# Self-Study: Designing a Minibinder Against an Aha1-Type Domain

The target is an Activator of Hsp90 ATPase homologue 1/2-like C-terminal domain-containing protein from Micrococcaceae, possibly one domain of the full protein. The binder is an 88-residue helical minibinder. Every structure and every binding outcome below is computed from modelled interfaces, not measured, so whether any design really binds is unknown.

Target sequence: MTEVSKELIDNGLVISASFKAPRELVFRAHSESDLISQWWGPEGFPVNNSTMDFRVGGEWLYSMRSDESGEEFWSKAVYHEIVVPEKIVWTDAFCDAEGNVNTDMPQGKATVTFTEADGVTTARTEIHYPDNAQRDTVVQMGMLEGMTMTLNQLEGLLAKLQG

Starting binder sequence: SDDDEKEKKRILDIMPEIIEIYYLYFNGKNEKALKVVDRLIKKYKDESDDDEVKEQYDKLEEGYENGDLDEIMETLSKLSTIFQKKLQ

Modelled complex:
């Protein structure tokens, strides 16, 4: 189980985890539809649909489906910057199955950076919201707990890919 | 300790259900959200020795019985905060 660092910042949050894996592999795990689908959904709430156009201006349209209820929830990432293999910037929003954004829900702009030292890659994700109230809403929705669960799942995937 | 690890495991089992309630509520699926709230109360209300957690489950049950979604969501927010502290 990886150690996950979490910090609240003005209008945002930072979450970081370190993995015994090459930076290029950790980047692939964020950028390939079949890989990200294996870890992005927390246990009990896995990714069910995934269509990814991984390029600047491209979109990742995906859903997570509750194991308990069968309810399916859609989200869309829009990519703003990609520097392979060190940085991804995207806006994430809740949406319907057609990708129509739900403007009543918080939208975050995320930057993940990947740095490698001594065979360990640190993924640092910084997310900004329009204000602290919207940041607090996603924290209340369990975002930090969900991200912690998924980062532990990513550790498991990375170990499997290297075994 | 064994008690601390058991409680953390319980909390990790609970958090996905709280997340689902938020997703259902914010997507306008109130009746389904209430079903998950009812299941959460029935499954976990009597499993905690923590007085603060017990108080929140009592408030959650009152909100559920009154159909008071605002009270339910406020109480779930407080529960999530308590659980986050216990996982640290």
């Amino acid at each position: 189980m990886t150690e996950v660092s979490k910090e609240l910042i003005d209008n945002g949050l930072v979450i970081s985890a370190s993995f015994k894996a090459p930076r290029e592999l950790v980047f692939r795990a964020h950028s390939e539809s079949d890989l990200i689908s294996q870890w992005w959904g927390p246990e009990g709430f896995p990714v069910n649909n995934s269509t990814m156009d991984f390029r600047v201006g491209g979109e990742w349209l995906y859903s997570m489906r509750s194991d308990e209820s069968g309810e399916e929830f859609w989200s869309k990432a829009v990519y703003h910057e990609i520097v392979v293999p060190e940085k991804i910037v995207w806006t994430d929003a809740f949406c319907d199955a057609e990708g129509n954004v739900n403007t009543d829900m918080p939208q975050g702009k995320a930057t993940v950076t990947f740095t490698e030292a001594d065979g360990v890659t640190t993924a640092r994700t910084e997310i900004h919201y329009p204000d602290n109230a919207q940041r607090d809403t996603v924290v209340q929705m369990g975002m930090l707990e969900g991200m912690t669960m998924t980062l532990n799942q990513l550790e498991g995937l990375l170990a499997k890919l290297q075994g | 300790s064994d008690d601390d690890e058991k409680e953390k495991k319980r909390i990790l089992d609970i958090m996905p259900e709280i997340i689902e309630i938020y997703y259902l509520y914010f997507n306008g699926k109130n009746e389904k959200a209430l079903k998950v709230v009812d299941r959460l109360i029935k499954k976990y209300k009597d499993e905690s020795d923590d007085d603060e957690v017990k108080e929140q489950y009592d408030k959650l049950e009152e909100g559920y019985e009154n159909g008071d979604l605002d009270e339910i969501m406020e109480t779930l927010s407080k529960l999530s905060t308590i659980f986050q502290k216990k996982l640290q």

The target site combines a helix, strands and loops. Its helical part offers Gln140, Met141, Glu145 and Met149. Its greasy part includes Phe45, Phe73, Phe94 and Met105, and acidic residues Glu43, Glu68 and Glu71 lie around it. The starting binder meets this surface mostly with its helix 1, supported by helices 2 and 4.

In each question, "the parent" is the best design so far. A mutation is carried forward only when its design becomes the new parent.

## Design 1

Q: The parent is the starting design, and the mutation is Met15→Phe in helix 1. How does this variant stack up against the parent on predicted binding?

A: Far ahead of it, by prediction, so Phe15 joins the parent. In the starting model, the binder's Met15 packs against the target's Glu145. Phe15 keeps that contact and adds Gly142. Nearby, the binder's Ser80 side chain gains a hydrogen bond to the backbone of target Gln140, while Tyr22 loses its own bond there. A likely reason is that a flat aromatic ring covers this patch better than methionine's flexible chain.

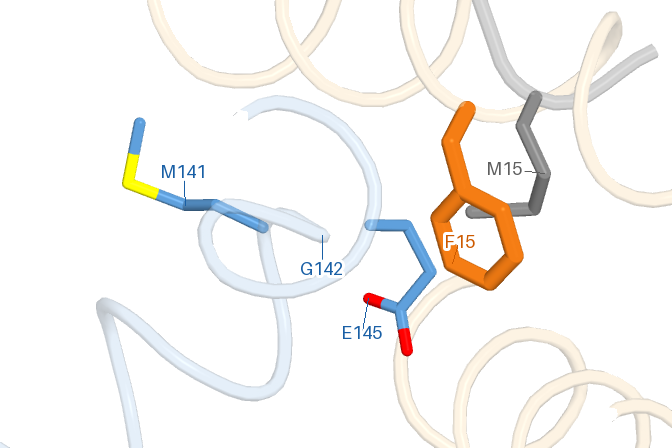
Close-up of Met15→Phe, with the old side chain in gray, the new one in orange, and target residues Met141, Gly142 and Glu145 in blue. Dashes in these pictures mark polar contacts in a single prediction; some don't hold up in repeat predictions, and the text doesn't count them.

## Design 2

Q: Two mutations enter together: Ile18→Ser in helix 1 and Lys43→Phe in helix 2. Where does this variant stand relative to the parent in predicted binding of the target?

A: Far behind the parent, which stays unchanged. Ile18 makes only slight contact with target Gln140 and Met141, and Ser18 makes none that lasts. Lys43 forms a salt bridge with target Glu68, which Phe43 cannot do. The binder's Gln84 also loses its hydrogen bond and packing with Glu145. Losing a positive charge opposite Glu68 is a plausible part of the cost, but the pair is not separated here.

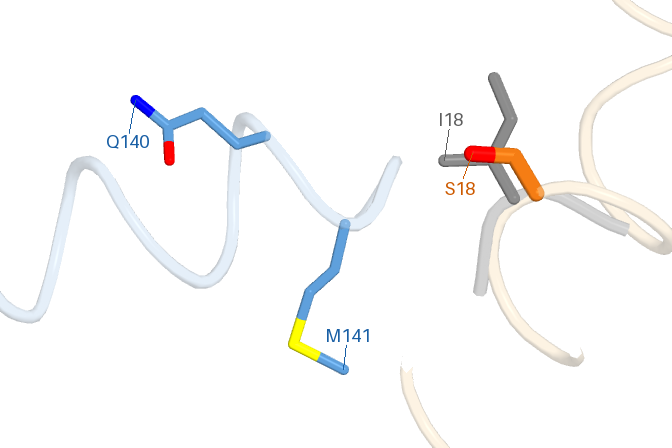
Close-up of Ile18→Ser beside target residues Gln140 and Met141.

## Design 3

Q: Four helix 1 mutations are made at once: Leu12→Thr, Pro16→Asn, Glu17→Arg and Asn27→Glu. Would they hurt how this binder sticks to the target?

A: Yes, they are predicted to weaken binding, and the parent stays. There are gains: Arg17 forms a salt bridge with target Glu68, and the Asn16 side chain hydrogen-bonds to the backbone of Glu43. There are losses too. Thr12 keeps Met149 but gives up Glu145, Asn16 gives up Met149, and Glu27 trades a hydrogen bond with Asn102 for packing on Phe73. Perhaps the thinner nonpolar cover around Met149 outweighs the new polar contacts, though no single mutation can be blamed.

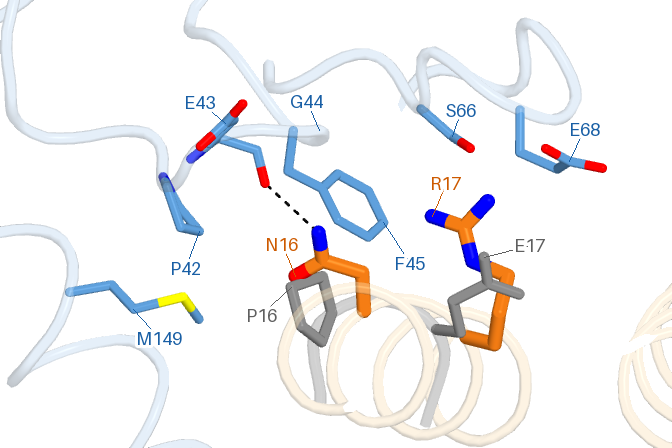
Close-up of Pro16→Asn and Glu17→Arg, with target residues Pro42, Glu43, Gly44, Phe45, Ser66, Glu68 and Met149.

## Design 4

Q: The mutation is Ser80→Asn, in helix 4. Predict its consequence for target engagement.

A: Much weaker engagement is expected, and the parent stays. In the parent, Ser80 packs on target Gln140 and its side chain hydrogen-bonds to that residue's backbone. Asn80 packs on Glu145 instead, and the whole binder shifts in the model. Phe15 leaves Gly142 for Met149, and Gln84 loses its side-chain bond to the backbone of Val139. As this is a single mutation, the drop belongs to it. Asparagine's extra bulk may not fit where the small serine sits.

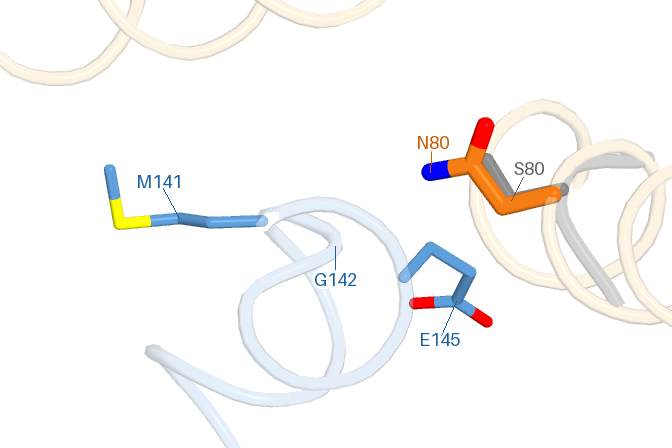
Close-up of Ser80→Asn, with the old binder laid onto the new pose, near target residues Met141, Gly142 and Glu145.

## Design 5

Q: Four mutations are combined: Phe15→Arg and Asn27→Met in helix 1, Lys43→His in helix 2, and Gln84→Tyr in helix 4. Is this a gain-of-affinity set?

A: No, the predicted affinity falls sharply, and the parent stays. The model cannot place this variant reliably, so its new contacts cannot be read. At stake in the parent are Phe15's packing on target Gly142 and Glu145, Asn27's hydrogen bond to Asn102, Lys43's salt bridge with Glu68, and Gln84's bonds to the Val139 backbone and to Glu145. Swapping the nonpolar ring at position 15 for a charged chain may contribute, but the four effects remain tangled.

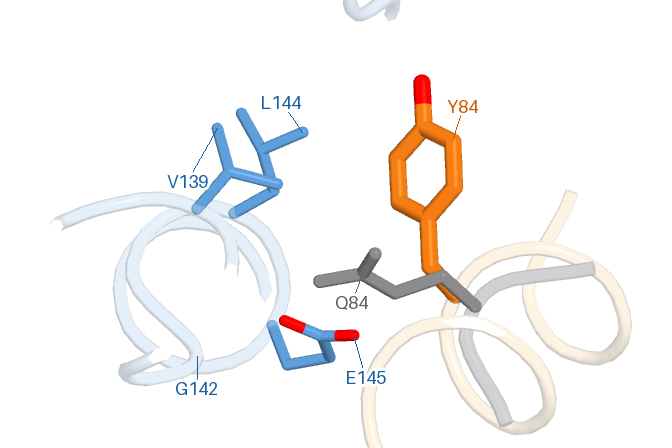
Close-up of Gln84→Tyr, with target residues Val139, Gly142, Leu144 and Glu145.

## Design 6

Q: The mutation is Phe15→Trp. Is predicted binding gained or reduced?

A: Reduced, according to the prediction, and Phe15 stays in the parent. Trp15 still packs on target Gly142 and Glu145 and even adds Met149. However, the binder's Gln84 loses its hydrogen bond to Glu145. One inference is that the larger ring crowds its surroundings, so its extra reach brings no net benefit.

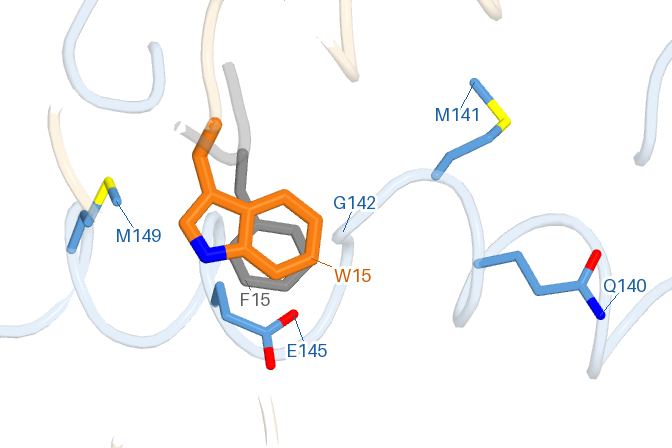
Close-up of Phe15→Trp, with target residues Gln140, Met141, Gly142, Glu145 and Met149.

## Design 7

Q: Four mutations arrive together: Glu17→Lys in helix 1, Lys29→His in the following loop, and Ser77→Arg and Gln84→Phe in helix 4. How does the variant compare with the parent on predicted binding?

A: It falls far behind, and the parent stays. No trustworthy placement emerges, so only the parent's contacts can be discussed. There, Glu17 and Lys29 make slight contact with target Phe45 and Glu71, and Ser77 packs on Gln140. Gln84 does more, hydrogen-bonding to the Val139 backbone and to Glu145. A phenylalanine side chain cannot replace those bonds, which may matter, but the set does not isolate it.

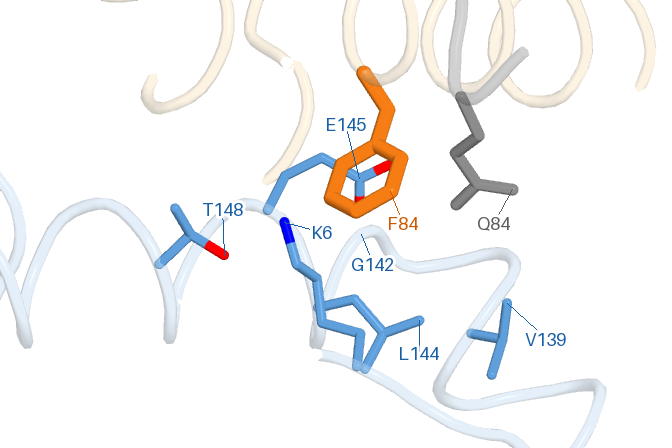
Close-up of Gln84→Phe, with target residues Lys6, Val139, Gly142, Leu144, Glu145 and Thr148.

## Design 8

Q: The mutation is Phe15→Leu. Where does this variant stand relative to the parent in predicted target binding?

A: Far behind it, so Phe15 is kept. Leu15 still packs on target Glu145 but no longer on Gly142. Around it, the Ser80 side chain loses its bond to the Gln140 backbone, and Gln84 loses its bond to the Val139 backbone. Leucine is nonpolar too, so greasiness alone seems insufficient here; the missing aromatic ring is the likelier issue.

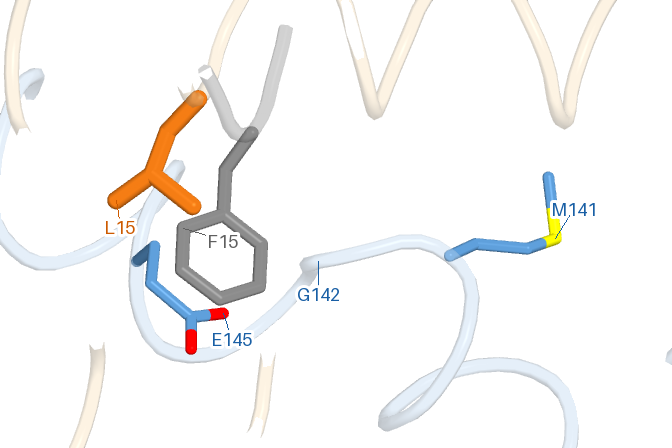
Close-up of Phe15→Leu, with target residues Met141, Gly142 and Glu145.

## Design 9

Q: The mutation is Lys9→Arg, near the start of helix 1. Would it hurt how this binder sticks to the target?

A: No, likely no real effect on predicted binding; the parent stays as it was. Lys9 makes only a glancing contact with target Glu43, and Arg9 makes no lasting one. Both side chains are positively charged, and neither is firmly engaged, which fits a neutral result.

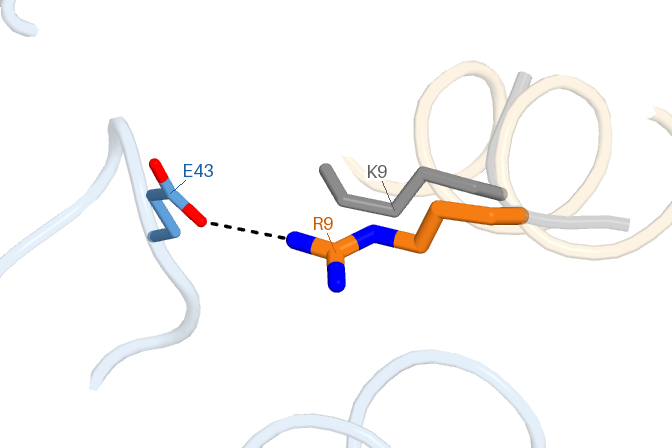
Close-up of Lys9→Arg near target residue Glu43.

## Design 10

Q: Two mutations are paired: Phe26→Glu in helix 1 and Lys43→His in helix 2. Predict the consequence for target engagement.

A: Engagement is expected to be far weaker, and the parent stays. The variant has no dependable modelled pose. In the parent, Phe26 packs on target Met105 and Thr137, while Lys43 forms a salt bridge with Glu68. Putting a negative charge where a nonpolar ring packs is probably unfavorable, though the histidine's share is unknown.

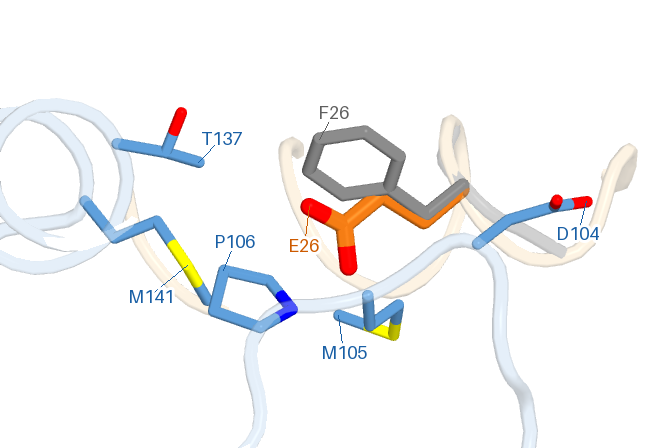
Close-up of Phe26→Glu, with the variant laid onto the earlier design's pose, near target residues Asp104, Met105, Pro106, Thr137 and Met141.

## Design 11

Q: Four mutations are tried: Pro16→Leu, Ile18→Pro and Glu20→Asp in helix 1, and Lys32→Tyr in helix 2. Is this a gain-of-affinity combination?

A: No, a large loss of affinity is predicted, and the parent stays. The model's placement is too uncertain to read new contacts. The parent has Pro16 on target Phe45 and Met149, Glu20 on Phe45 and Phe73 with a hydrogen bond to Ser69, and Lys32 in a salt bridge with Glu71. Ile18 contributes little directly, but proline tends to disrupt a helix, so Pro18 is one suspect among four.

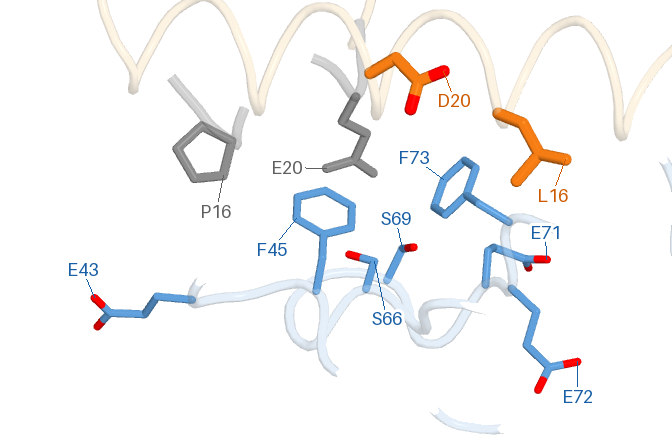
Close-up of Pro16→Leu and Glu20→Asp, with target residues Glu43, Phe45, Ser66, Ser69, Glu71, Glu72 and Phe73.

## Design 12

Q: Helix 1 takes four mutations: Ile18→Arg, Glu20→Arg, Tyr23→Leu and Leu24→His. Is predicted binding gained or reduced?

A: Neither; it is predicted to be about the same, and the parent stays. Arg18 gains a salt bridge with target Glu145, and Arg20 gains one with Glu71. His24 adds a hydrogen bond to Glu71. In exchange, the binder's Lys32 loses its own salt bridge with Glu71, and Leu23 loses Tyr23's hydrogen bonds to the backbones of Trp74 and Cys95. Leu23 still packs on Phe45, Phe73 and Phe94. The new charge pairs may simply offset what is lost.

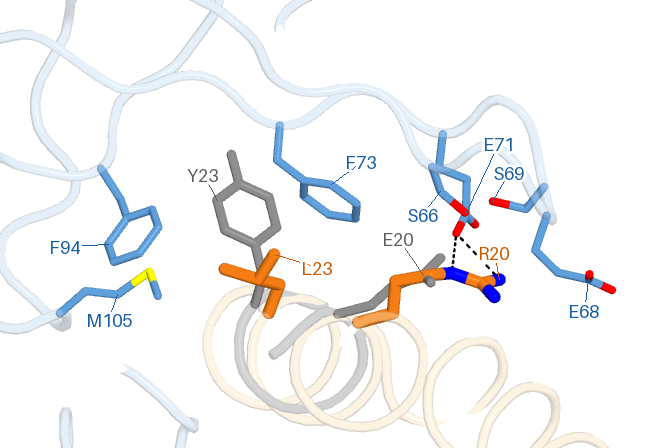
Close-up of Glu20→Arg and Tyr23→Leu, with target residues Ser66, Glu68, Ser69, Glu71, Phe73, Phe94 and Met105.

## Design 13

Q: The mutation is Tyr22→Ile, in helix 1. How does it compare with the parent on predicted binding?

A: Far behind it, so Tyr22 is kept. In the parent, Tyr22 packs on target Gln140 and Met141. With Ile22, the model finds no reliable pose, and the new contacts stay unknown. Isoleucine is nonpolar but has no broad ring, which may leave this surface poorly covered.

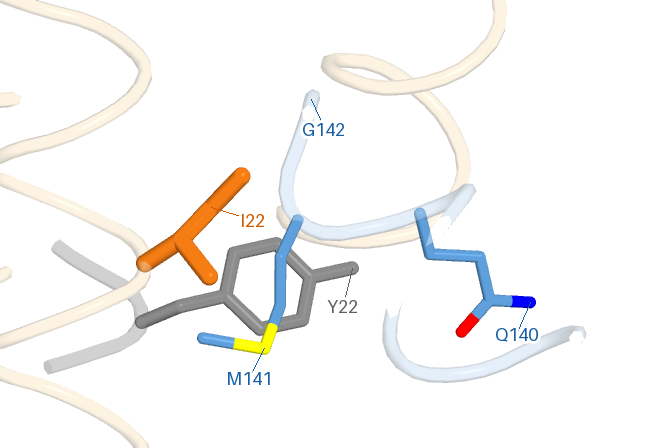
Close-up of Tyr22→Ile, with target residues Gln140, Met141 and Gly142.

## Design 14

Q: Two mutations are combined: Phe26→Leu in helix 1 and Gln84→Phe in helix 4. Where does the variant stand relative to the parent in predicted binding?

A: Far behind the parent, which is retained. Again the pose is unreliable. The parent's Phe26 packs on target Met105 and Thr137, and Gln84 hydrogen-bonds to Glu145 and to the Val139 backbone. Leu26 lacks a ring and Phe84 lacks hydrogen-bonding groups in its side chain. Either change could be costly, and the pair does not say which dominates.

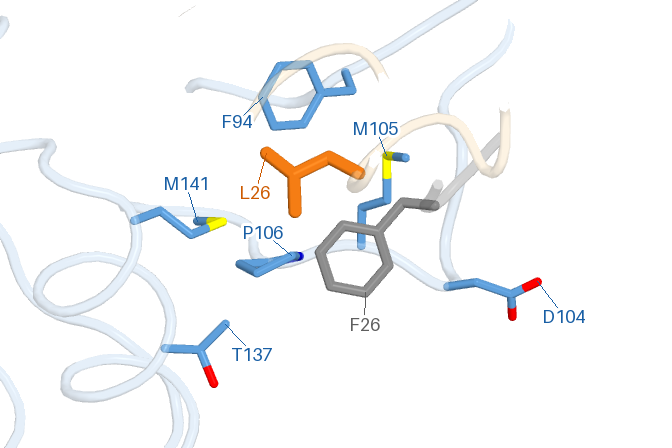
Close-up of Phe26→Leu, with target residues Phe94, Asp104, Met105, Pro106, Thr137 and Met141.

## Design 15

Q: Two helix 1 mutations come together: Pro16→Arg and Tyr22→Trp. Would they hurt how this binder sticks to the target?

A: No, they should help: predicted binding improves, and both enter the parent. Arg16 keeps Pro16's packing on target Phe45 and Met149 and adds a salt bridge with Glu43. Trp22 still packs on Met141 and exchanges Gln140 for Thr137. The opposite charges at Arg16 and Glu43 offer a reasonable explanation, but the credit belongs to the pair.

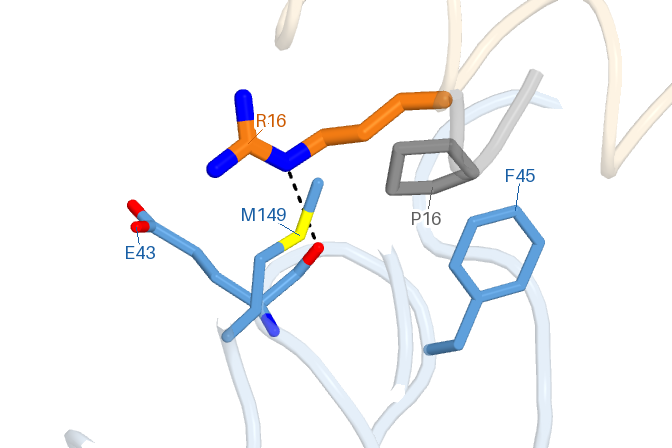
Close-up of Pro16→Arg, with target residues Glu43, Phe45 and Met149.

## Design 16

Q: From the parent with Arg16 and Trp22, four mutations are made: Lys6→Glu, Leu12→Tyr and Tyr23→Leu in helix 1, and Ser77→Gly in helix 4. Predict the consequence for target engagement.

A: Stronger engagement is expected, and all four enter the parent. Tyr12 keeps Leu12's packing on target Glu145 and Met149 and adds Thr148. Leu23 keeps Phe45, Phe73 and Phe94 but drops Met64 and Met141. Gly77 gives up a hydrogen bond to Gln140, and position 6 has no lasting contact either way. The larger ring at position 12 may help, though the contacts do not settle which mutation matters.

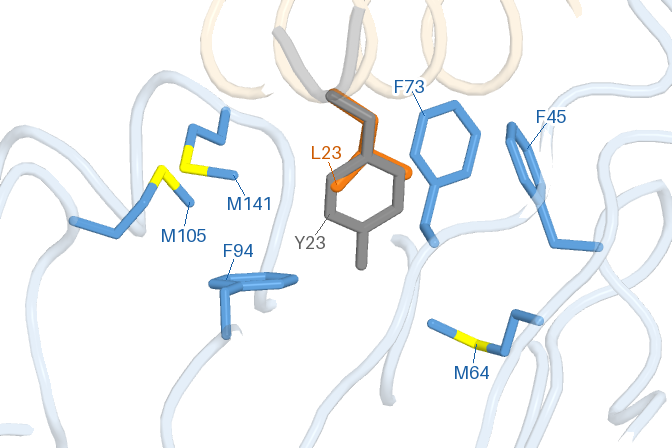
Close-up of Tyr23→Leu, with target residues Phe45, Met64, Phe73, Phe94, Met105 and Met141.

## Design 17

Q: The mutation is Phe15→His. Is this a gain-of-affinity substitution?

A: No, predicted affinity drops heavily, and the parent keeps Phe15. His15 loses the packing on target Gly142 and Glu145 and makes only slight contact with Met149. The binder shifts in the model: Tyr12 leaves Glu145 and Met149, and Arg16 stops packing on Glu43. New contacts elsewhere, such as Tyr25 on Met141, do not rescue the prediction. Histidine's ring is smaller and more polar, which probably suits this spot less well.

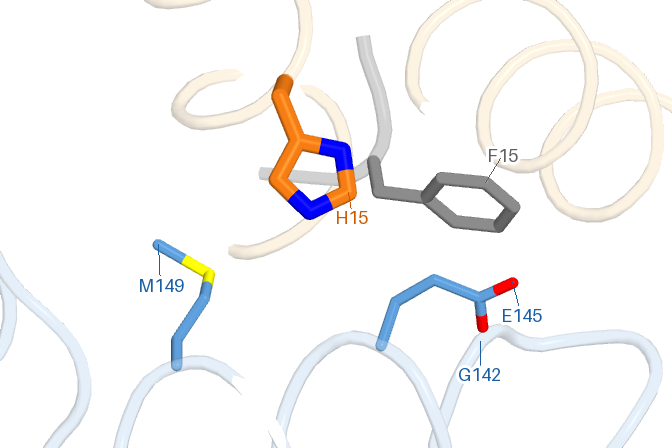
Close-up of Phe15→His, with target residues Gly142, Glu145 and Met149.

## The best design

The overall best is Design 16, predicted to bind far better than the starting design, with a confidently modelled interface.

Final binder sequence: SDDDEEEKKRIYDIFREIIEIWLLYFNGKNEKALKVVDRLIKKYKDESDDDEVKEQYDKLEEGYENGDLDEIMETLGKLSTIFQKKLQ

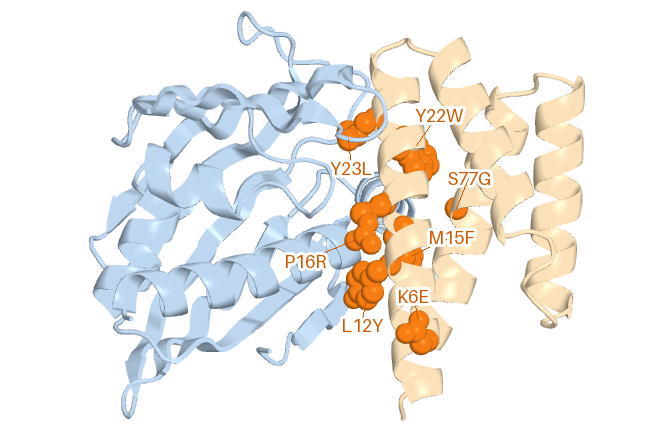
The whole final complex, with the target in pale blue, the binder in pale orange, and the side chains that differ from the start as orange spheres.

## What this target wants from a binder

The predictions favor helix 1 as the main contact surface. Position 15 has the clearest lesson: phenylalanine, facing target Gly142 and Glu145, is preferred over methionine, tryptophan, leucine and histidine, each compared singly. An aromatic ring of the right size seems to be needed.

Position 22 also appears to want a broad aromatic against Met141: isoleucine alone fares badly, while tryptophan belongs to a successful pair. Phe26 is worth keeping near Met105 and Thr137, although both of its replacements came with other mutations. Leu23 is compatible with the phenylalanine patch, appearing in one level set and one improved set.

At the edges, charge and reach look useful. Arg16 can pair with Glu43, and Tyr12 can cover Glu145, Thr148 and Met149, but both arrived in company. Lys32 and Arg39 give positive partners to Glu71 and Glu68. Changes at Lys43 appear only in losing sets, so caution is sensible there, without a firm verdict.

In helix 4, keep Ser80 small; asparagine alone is predicted to be costly. Gln84 is best left able to hydrogen-bond, though its replacements were never tested alone.

Avoid trading nonpolar packing for charge in the greasy center, and be wary of a proline at position 18. A new salt bridge is no guarantee of improvement if established contacts are lost to make it.